Mutating a minibinder against a YhcH/YjgK/YiaL family protein

The starting design was a helical minibinder of 70 residues that rested its second and third helices against the target, a YhcH/YjgK/YiaL family protein from Sporomusaceae. All structures and binding effects here are model predictions, and experiments might show something different.

Starting binder: HRRIERLINIIRSLGPQGVILRRIARYYERAAARGDERSTRYYERQMRLWMRAFARYFPPHRERILALLR

Target: MIVGHMRYLEQDRQWLPTEVVKVLDWMAAADWNRLEDGRYELEGAEVYVGVQHYKTTPAAEKQPESHQAYVDIQYMPLGREVIGAEPLTDEHEESSIELEERDLIFYHEGVQESSLVLAPGMYAVFFPWDVHRPGCRATEAAETVCKAVGKVRVERLVREEE

Structure prediction before any mutation:
């Protein structure tokens, strides 16, 4: 898991995978006041960004999840939410396996979850071994957020052996 | 079929870093046990993809893994 802020993207580039930086650059250049919900393809199904406006929900209503085919790059241009996060272990029990359909595994509950407040300008990179529980309220009140979820196929980030 | 069983046996011997591969192997075995050929082929492809991507992190097994993936 990598957590950062767009304010320091130029300083952080050297520590980030190139394909992650490509997605973050797209996110930084977008006009979030005008961008509509939808899927924006940077490289077809290999690299894309999903944009969604929604209201945060109570943490108890959210299930932890992971992905296997894609790396997640979650960016918060507007609003804030809490994301539970932890490394995947053998102790995580699947509640639903939707890998073929949606590239999703849901888990019944966390094992040793940490809370991340994803605030405006922040991003979080979740690899397939990073269990995360997004969309949680930071306060008792529902908050409207705009969130970008970048997707990069995992094999693009791990093709360093020649 | 025999190649995939050898691959699964290697997966079972992987340390803590092998958690994703162990899950994919379990999903393959569950799909095969219920006769679900589509899901079986999906999880076989996922196992092969992940083994190609991560064989370098399991040096005692790397060459054997790559031979099985040919």
């Amino acid at each position: 898991m990598i957590v950062g802020h767009m304010r320091y993207l130029e300083q952080d580039r050297q520590w980030l995978p190139t394909e992650v930086v490509k997605v973050l650059d797209w996110m930084a250049a977008a006009d979030w006041n005008r961008l509509e919900d939808g899927r924006y393809e940077l490289e077809g199904a290999e690299v894309y960004v999903g944009v969604q406006h929604y209201k945060t929900t109570p943490a108890a209503e959210k299930q932890p999840e992971s992905h296997q085919a894609y790396v997640d790059i979650q960016y918060m241009p507007l609003g804030r939410e809490v994301i539970g996060a932890e490394p995947l272990t053998d102790e995580h029990e699947e509640s639903s396996i939707e890998l073929e359909e949606r590239d999703l595994i849901f888990y019944h509950e966390g094992v040793q979850e940490s809370s991340l407040v994803l605030a405006p300008g922040m991003y979080a990179v979740f690899f397939p071994w990073d269990v995360h529980r997004p969309g949680c309220r930071a306060t008792e009140a529902a908050e409207t957020v705009c969130k970008a979820v970048g997707k990069v196929r995992v094999e693009r980030l791990v093709r360093e052996e020649e | 079929h025999r190649r995939i069983e050898r691959l699964i046996n290697i997966i079972r011997s992987l340390g803590p870093q092998g958690v994703i591969l162990r899950r994919i192997a379990r999903y393959y075995e569950r799909a095969a046990a219920r006769g679900d050929e589509r899901s079986t082929r999906y999880y076989e492809r996922q196992m092969r993809l992940w083994m190609r991507a991560f064989a370098r992190y399991f040096p005692p097994h790397r060459e054997r893994i790559l031979a099985l993936l040919r």

On binder helix 2, Val19 and Ile20 lay against the target loops around Leu88 and Trp129, three arginines paired with target Asp90 and Glu94, and Tyr27 reached target Ile97, Leu99 and Ile105. On helix 3, Tyr42 and Tyr43 covered target Leu99, while Trp50 sat among target Pro128, Trp129 and Val154. Each new design was made from, and compared with, the best binder so far, called the reference.

The first design changed Val19 to Ala, Ile20 to Leu, Arg23 to Lys and Gln46 to Arg. It scored above the start and became the reference. Ala19 touched less of the target than valine had, while Leu20 traded target Trp129 for Gln68 and Leu88. Lys23 kept the salt bridge to target Glu94. Where Gln46 had only grazed target Gln68, Arg46 hydrogen-bonded to its backbone and paired with target Glu155. Any of these changes could have contributed.

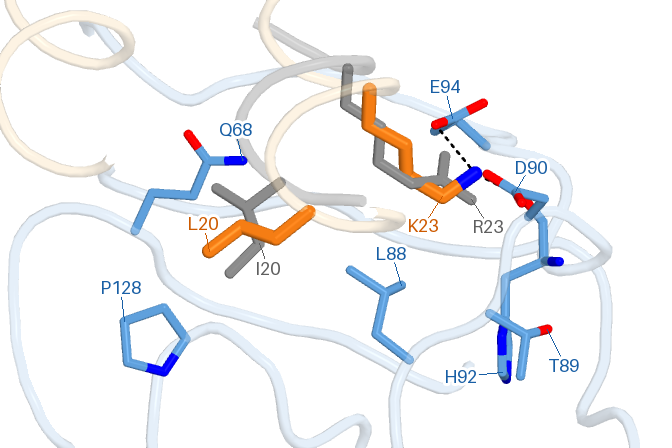
Arg23 to Lys and Ile20 to Leu near target Gln68, Leu88 and Glu94, with old side chains gray, new ones orange and target residues blue. In every panel, a dashed line is a polar contact in that particular model; a bond that most other predictions lack is treated as absent in the text.

Phe54 to Leu was predicted to be harmless, though it was not kept. The ring on helix 3 had rested on target Trp129, and leucine found no lasting contact, so this aromatic pairing probably added little.

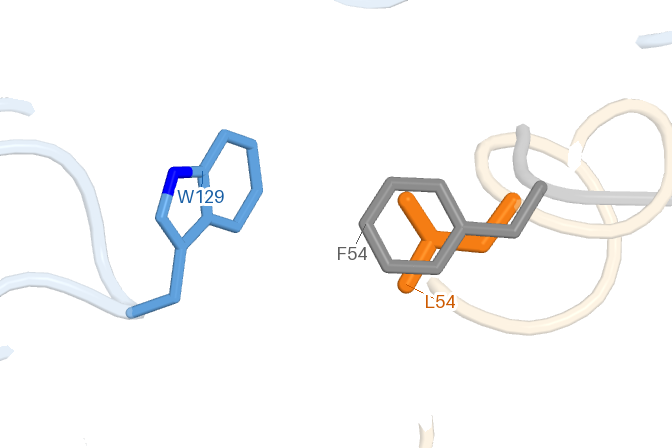
Phe54 to Leu beside target Trp129.

A design combining Ala19 to Val, Leu20 to Pro, Ile24 to Thr and Arg46 to Gln ranked far lower. Pro20 gave up target Gln68 and Pro128 for Trp129, Thr24 replaced packing against target Gln68 with a hydrogen bond, and Gln46 lost the arginine's polar bonds. Binder Trp50 also parted from target Val154 and Val158. Proline lacks a backbone amide hydrogen and may have disturbed helix 2, but it was not tested alone.

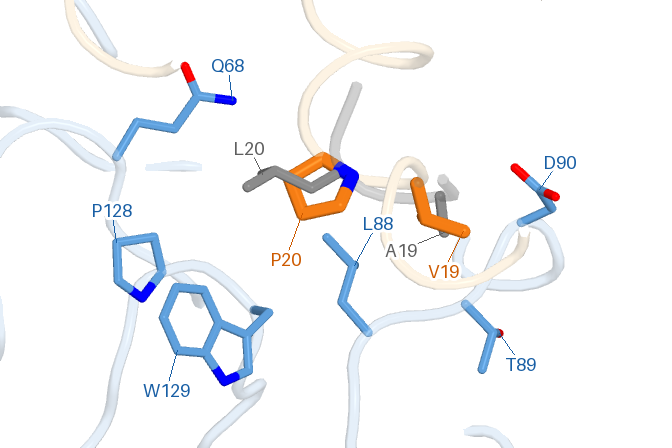
Leu20 to Pro and Ala19 to Val near target Gln68, Leu88, Pro128 and Trp129.

Changing Ser39 to Ala left the ranking about level, and serine stayed. Without the hydroxyl, this helix 3 position lost its hydrogen bond to target Glu100, a bond that therefore seemed dispensable.

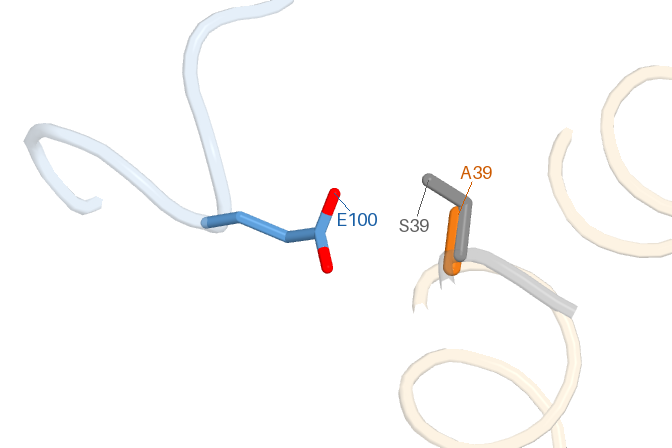
Ser39 to Ala beside target Glu100.

Ala19 to Trp was expected to hurt badly. The indole reached target Asp90 as well as Thr89, but binder Arg22 lost its salt bridge to that aspartate and binder Leu20 left target Gln68. The ring was probably too bulky to sit against this loop without displacing its neighbors.

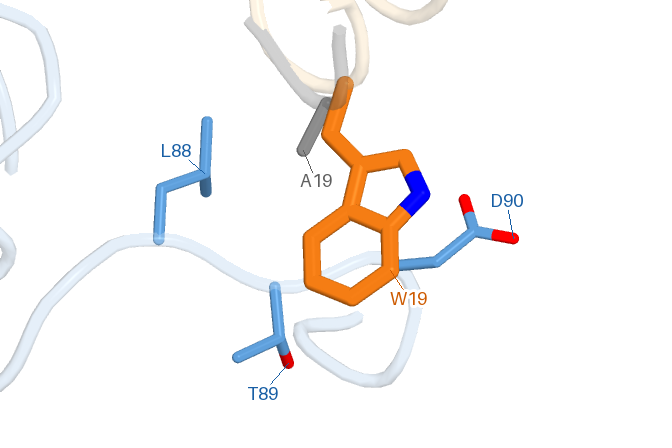
Ala19 to Trp against target Leu88, Thr89 and Asp90.

With Leu20 to Glu, Arg22 to Gln, Ile24 to Pro and Leu49 to Val, the binder scored far below the reference. It could not be placed reliably on the target, so its new contacts were unknown. Plausible causes included a charge where Leu20 had met target Leu88 and Pro128, the loss of a positive partner for target Asp90, and a proline within helix 2.

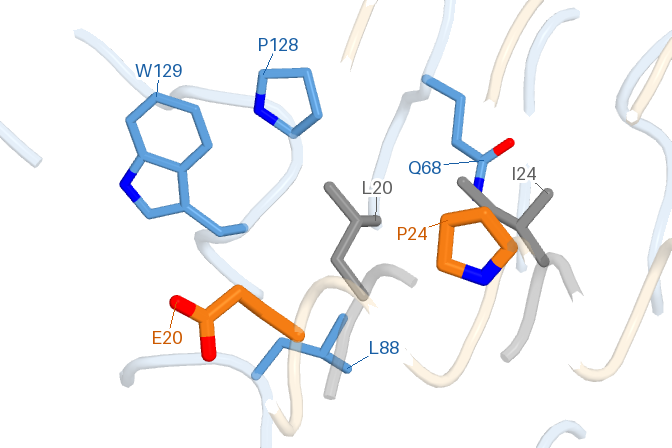
Leu20 to Glu and Ile24 to Pro, with target Gln68, Leu88, Pro128 and Trp129.

Leu20 to Tyr, Lys23 to Thr, Ser39 to Ala and Trp50 to Leu together gave a design that was far inferior by the score. Tyr20 gained a hydrogen bond to the backbone of target Gln68, but short, neutral Thr23 could not form the salt bridge to target Glu94. Leu50 retained almost none of the tryptophan's packing. Since Ala39 alone had been harmless, the cost probably lay among the other three.

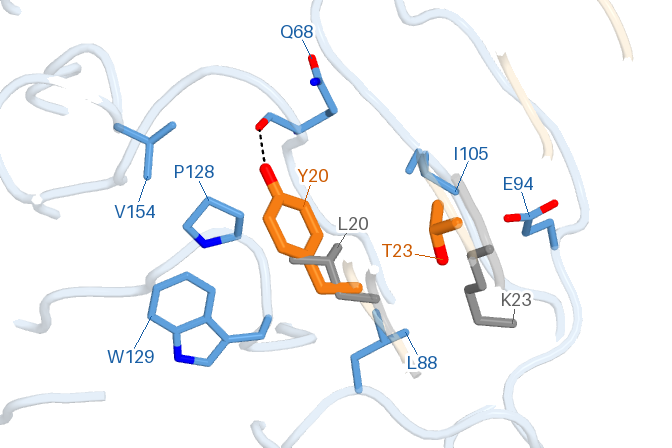
Leu20 to Tyr and Lys23 to Thr near target Gln68, Leu88, Glu94 and Trp129.

Another design carried Arg46 to Lys, Tyr57 to Phe, His61 to Glu and Arg64 to Glu. It ranked about even with the reference and was set aside. Lys46 only brushed target Gln68 and Ala69, losing the backbone hydrogen bond and the salt bridge to target Glu155. The other positions had no persistent contact before or after. The bonds made by Arg46 thus appeared not to be essential.

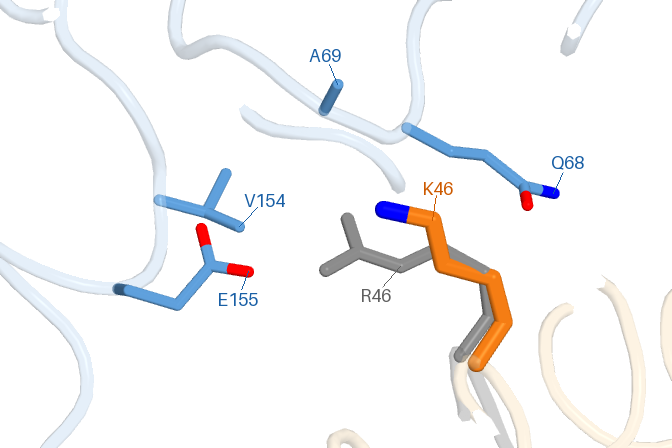
Arg46 to Lys near target Gln68, Ala69 and Glu155.

Returning Lys23 to Arg was predicted to be neutral, so lysine remained. Arginine kept the salt bridge to target Glu94 and added a hydrogen bond to the backbone of target Thr89 and packing against His92. Either long, positive side chain seemed to serve. Together with the preceding result, this pointed tentatively to positions 19 and 20 as the source of the first design's gain.

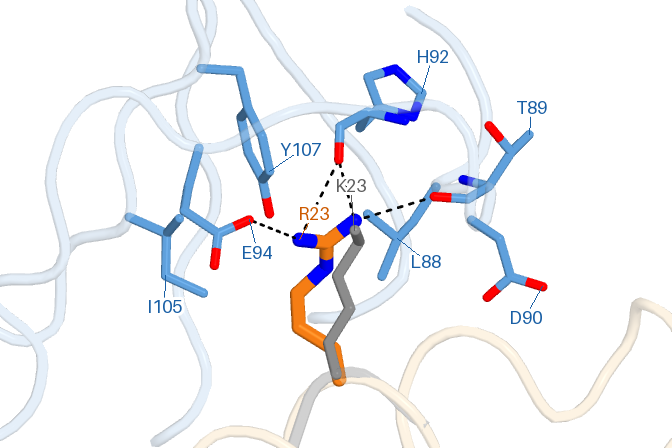
Lys23 to Arg near target Leu88, Thr89, His92 and Glu94.

Ser39 to Asn scored on a par with the reference and was not adopted. Asparagine skimmed target Glu100 and Glu101 without replacing the serine's hydrogen bond. As with alanine, the loss seemed to matter little.

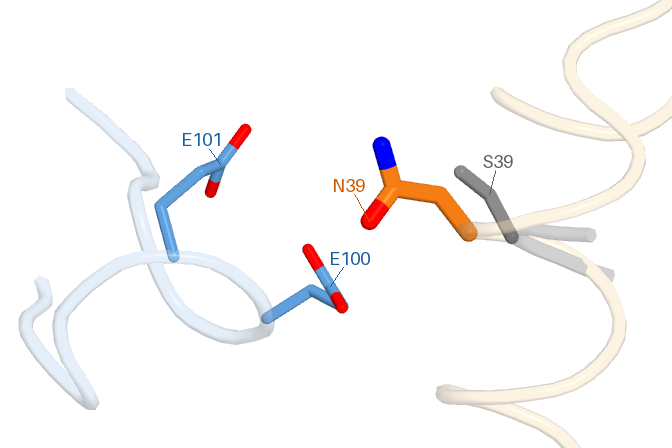
Ser39 to Asn beside target Glu100 and Glu101.

Mutating Arg26 to Asn was expected neither to help nor to hurt, and the reference stood. The salt bridge from this helix 2 position to target Glu94 disappeared. Binder Lys23 still paired with that glutamate, which may have made a second positive partner unnecessary.

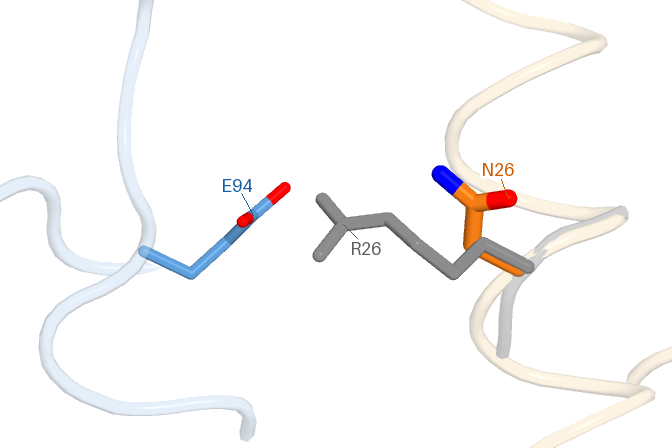
Arg26 to Asn beside target Glu94.

The combination of Arg30 to Lys, Tyr43 to His, Arg46 to Ala and Phe54 to Met ranked much lower. No dependable binding arrangement emerged, so contacts could not explain the drop. Positions 46 and 54 had tolerated other substitutions, and Arg30 had scarcely reached target Ile97. That cast suspicion on putting a smaller, more polar ring where Tyr43 had met target Leu99, although cutting position 46 down to alanine could also have mattered.

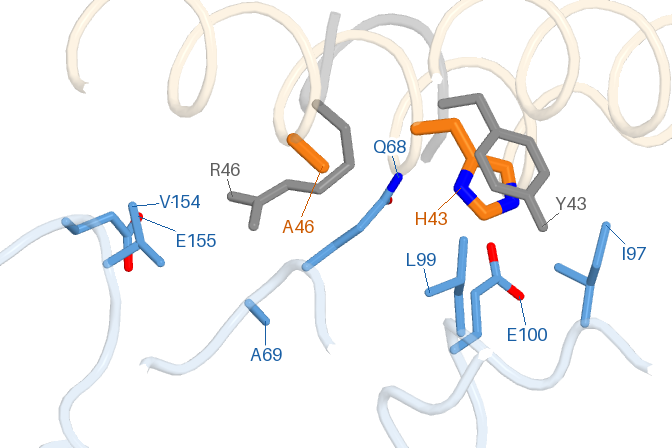
Tyr43 to His and Arg46 to Ala, with target Gln68, Leu99 and Glu155.

Leu49 to Phe was predicted to be helpful, and this design became the reference. Leucine on helix 3 had lain against target Glu155 and Glu160. Phenylalanine kept both and extended to target Val154 and Val158, while binder Ala53 lost touch with the latter. The broader ring probably covered these nonpolar side chains more fully.

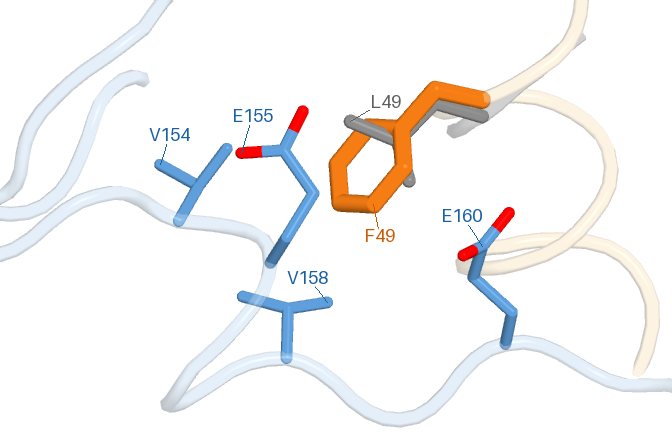
Leu49 to Phe among target Val154, Glu155, Val158 and Glu160.

With Trp50 changed to Val, the design scored below the reference. Tryptophan had hydrogen-bonded to the backbone of target Gln68 and nestled against target Pro128, Trp129, Val154 and Val158. Valine held none of these contacts, presumably because it was too short to span the site and had no side-chain hydrogen bond donor.

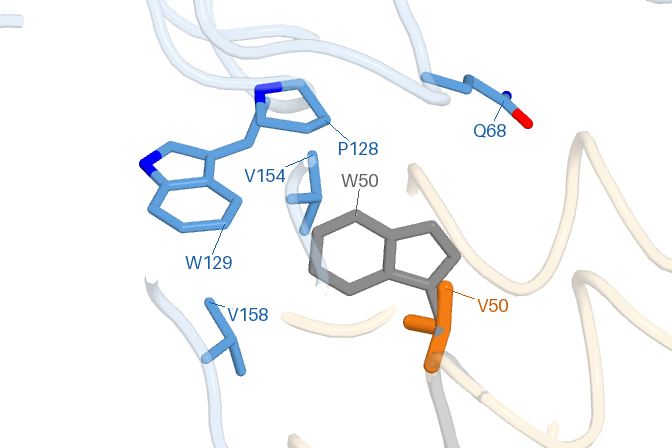
Trp50 to Val among target Gln68, Pro128, Trp129, Val154 and Val158.

Arg45 to Gly made no real difference to the ranking and was not carried forward. Neither residue engaged the target consistently. Glycine often destabilizes helices, but no such cost was evident at this point in helix 3.

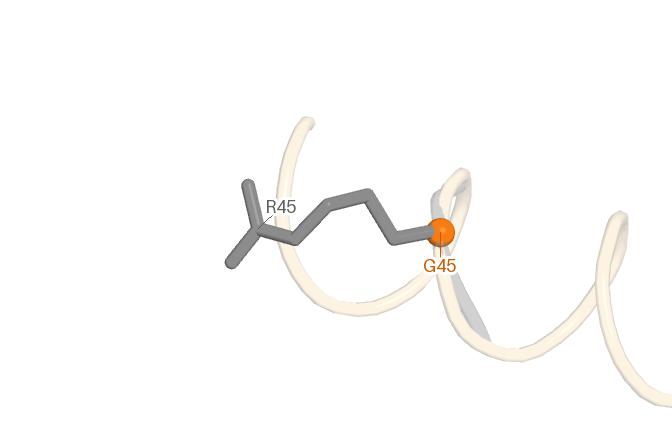
Arg45 to Gly, with no target residue near enough to be drawn.

A design with His1 to Ser, Arg3 to Lys, Tyr42 to Phe and Phe54 to Leu was superior by the score and became the reference. Positions 1 and 3 stayed clear of the target. Phe42 still lay against target Leu99 and Glu100, without the tyrosine's hydrogen bond to the Leu99 backbone, and Leu54 hardly reached target Trp129. Binder Arg46 now packed against target Gln68 and lost its salt bridge to Glu155. These contacts did not readily explain the gain, and Leu54 alone had been neutral in an earlier reference.

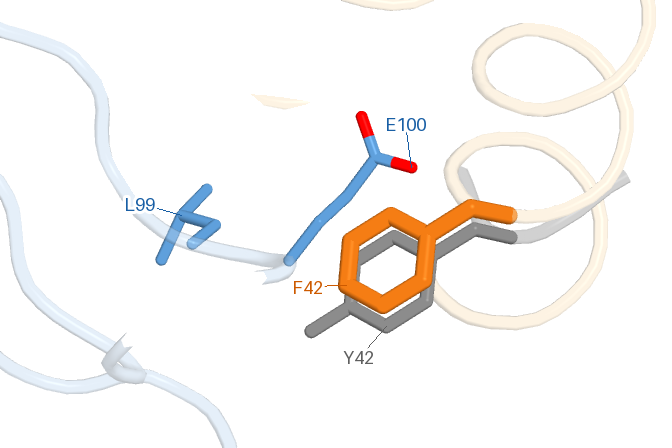
Tyr42 to Phe beside target Leu99 and Glu100.

Introducing Ala19 to Asn, Arg22 to Lys, Lys23 to Tyr and Arg52 to Lys was predicted to be very harmful. Asn19 lost contact with target Leu88 and Thr89, and Lys22 did not maintain the salt bridge to target Asp90. Tyr23 leaned on target Leu88 and Thr89 but had no charge to offer Glu94. Lys52 gained a salt bridge to target Glu160, which apparently could not offset the losses along helix 2.

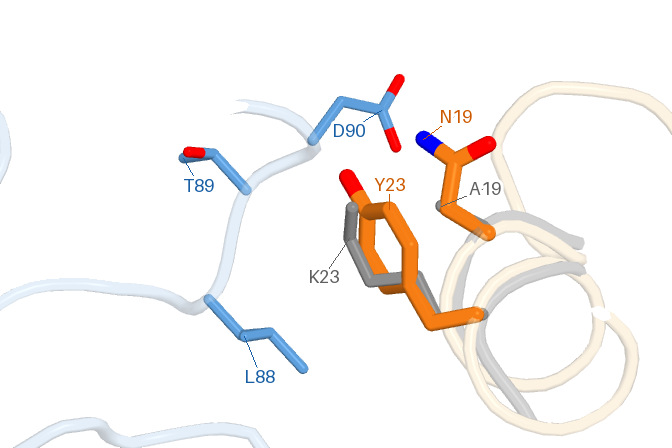
Lys23 to Tyr and Ala19 to Asn near target Leu88, Thr89 and Asp90, with the old binder overlaid on the new pose.

The best design overall was the sixteenth, which ranked far higher than the start and had a confidently predicted interface. It differed from the start by carrying Ser1, Lys3, Ala19, Leu20, Lys23, Phe42, Arg46, Phe49 and Leu54.

Best binder: SRKIERLINIIRSLGPQGALLRKIARYYERAAARGDERSTRFYERRMRFWMRALARYFPPHRERILALLR

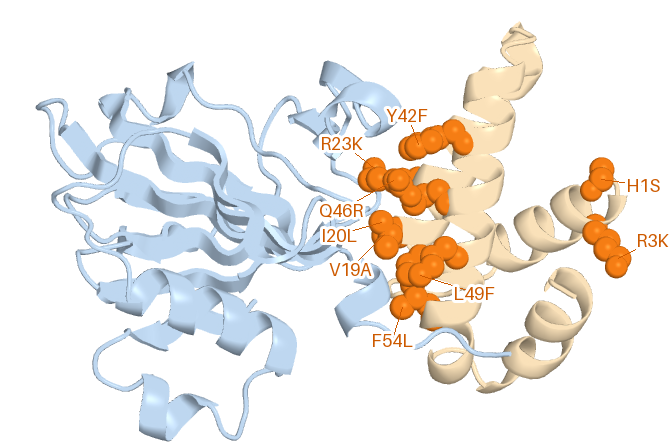
The whole final complex, with the target pale blue, the binder pale orange and the side chains that differ from the start as orange spheres.

Against this target, the predictions favored large aromatic side chains on binder helix 3. Single mutations supported Trp50, spanning target Gln68, Pro128, Trp129, Val154 and Val158, and Phe49 beside target Val154. Binder Tyr27, Phe42 and Tyr43 formed another aromatic group around target Leu99, though none was tested alone. On helix 2, the favored pattern was a small residue at 19, an aliphatic one such as leucine at 20, and positive charges facing target Asp90 and Glu94, supplied by Arg22 and either lysine or arginine at 23.

Positions 26, 39, 45 and 54 tolerated the single mutations tried, and position 46 accepted lysine. The predictions argued against great bulk at 19 and a small side chain at 50. Less certainly, because the evidence came from combined mutations, they also disfavored proline in helix 2, an acidic residue at 20, histidine at 43 and an uncharged residue at 23.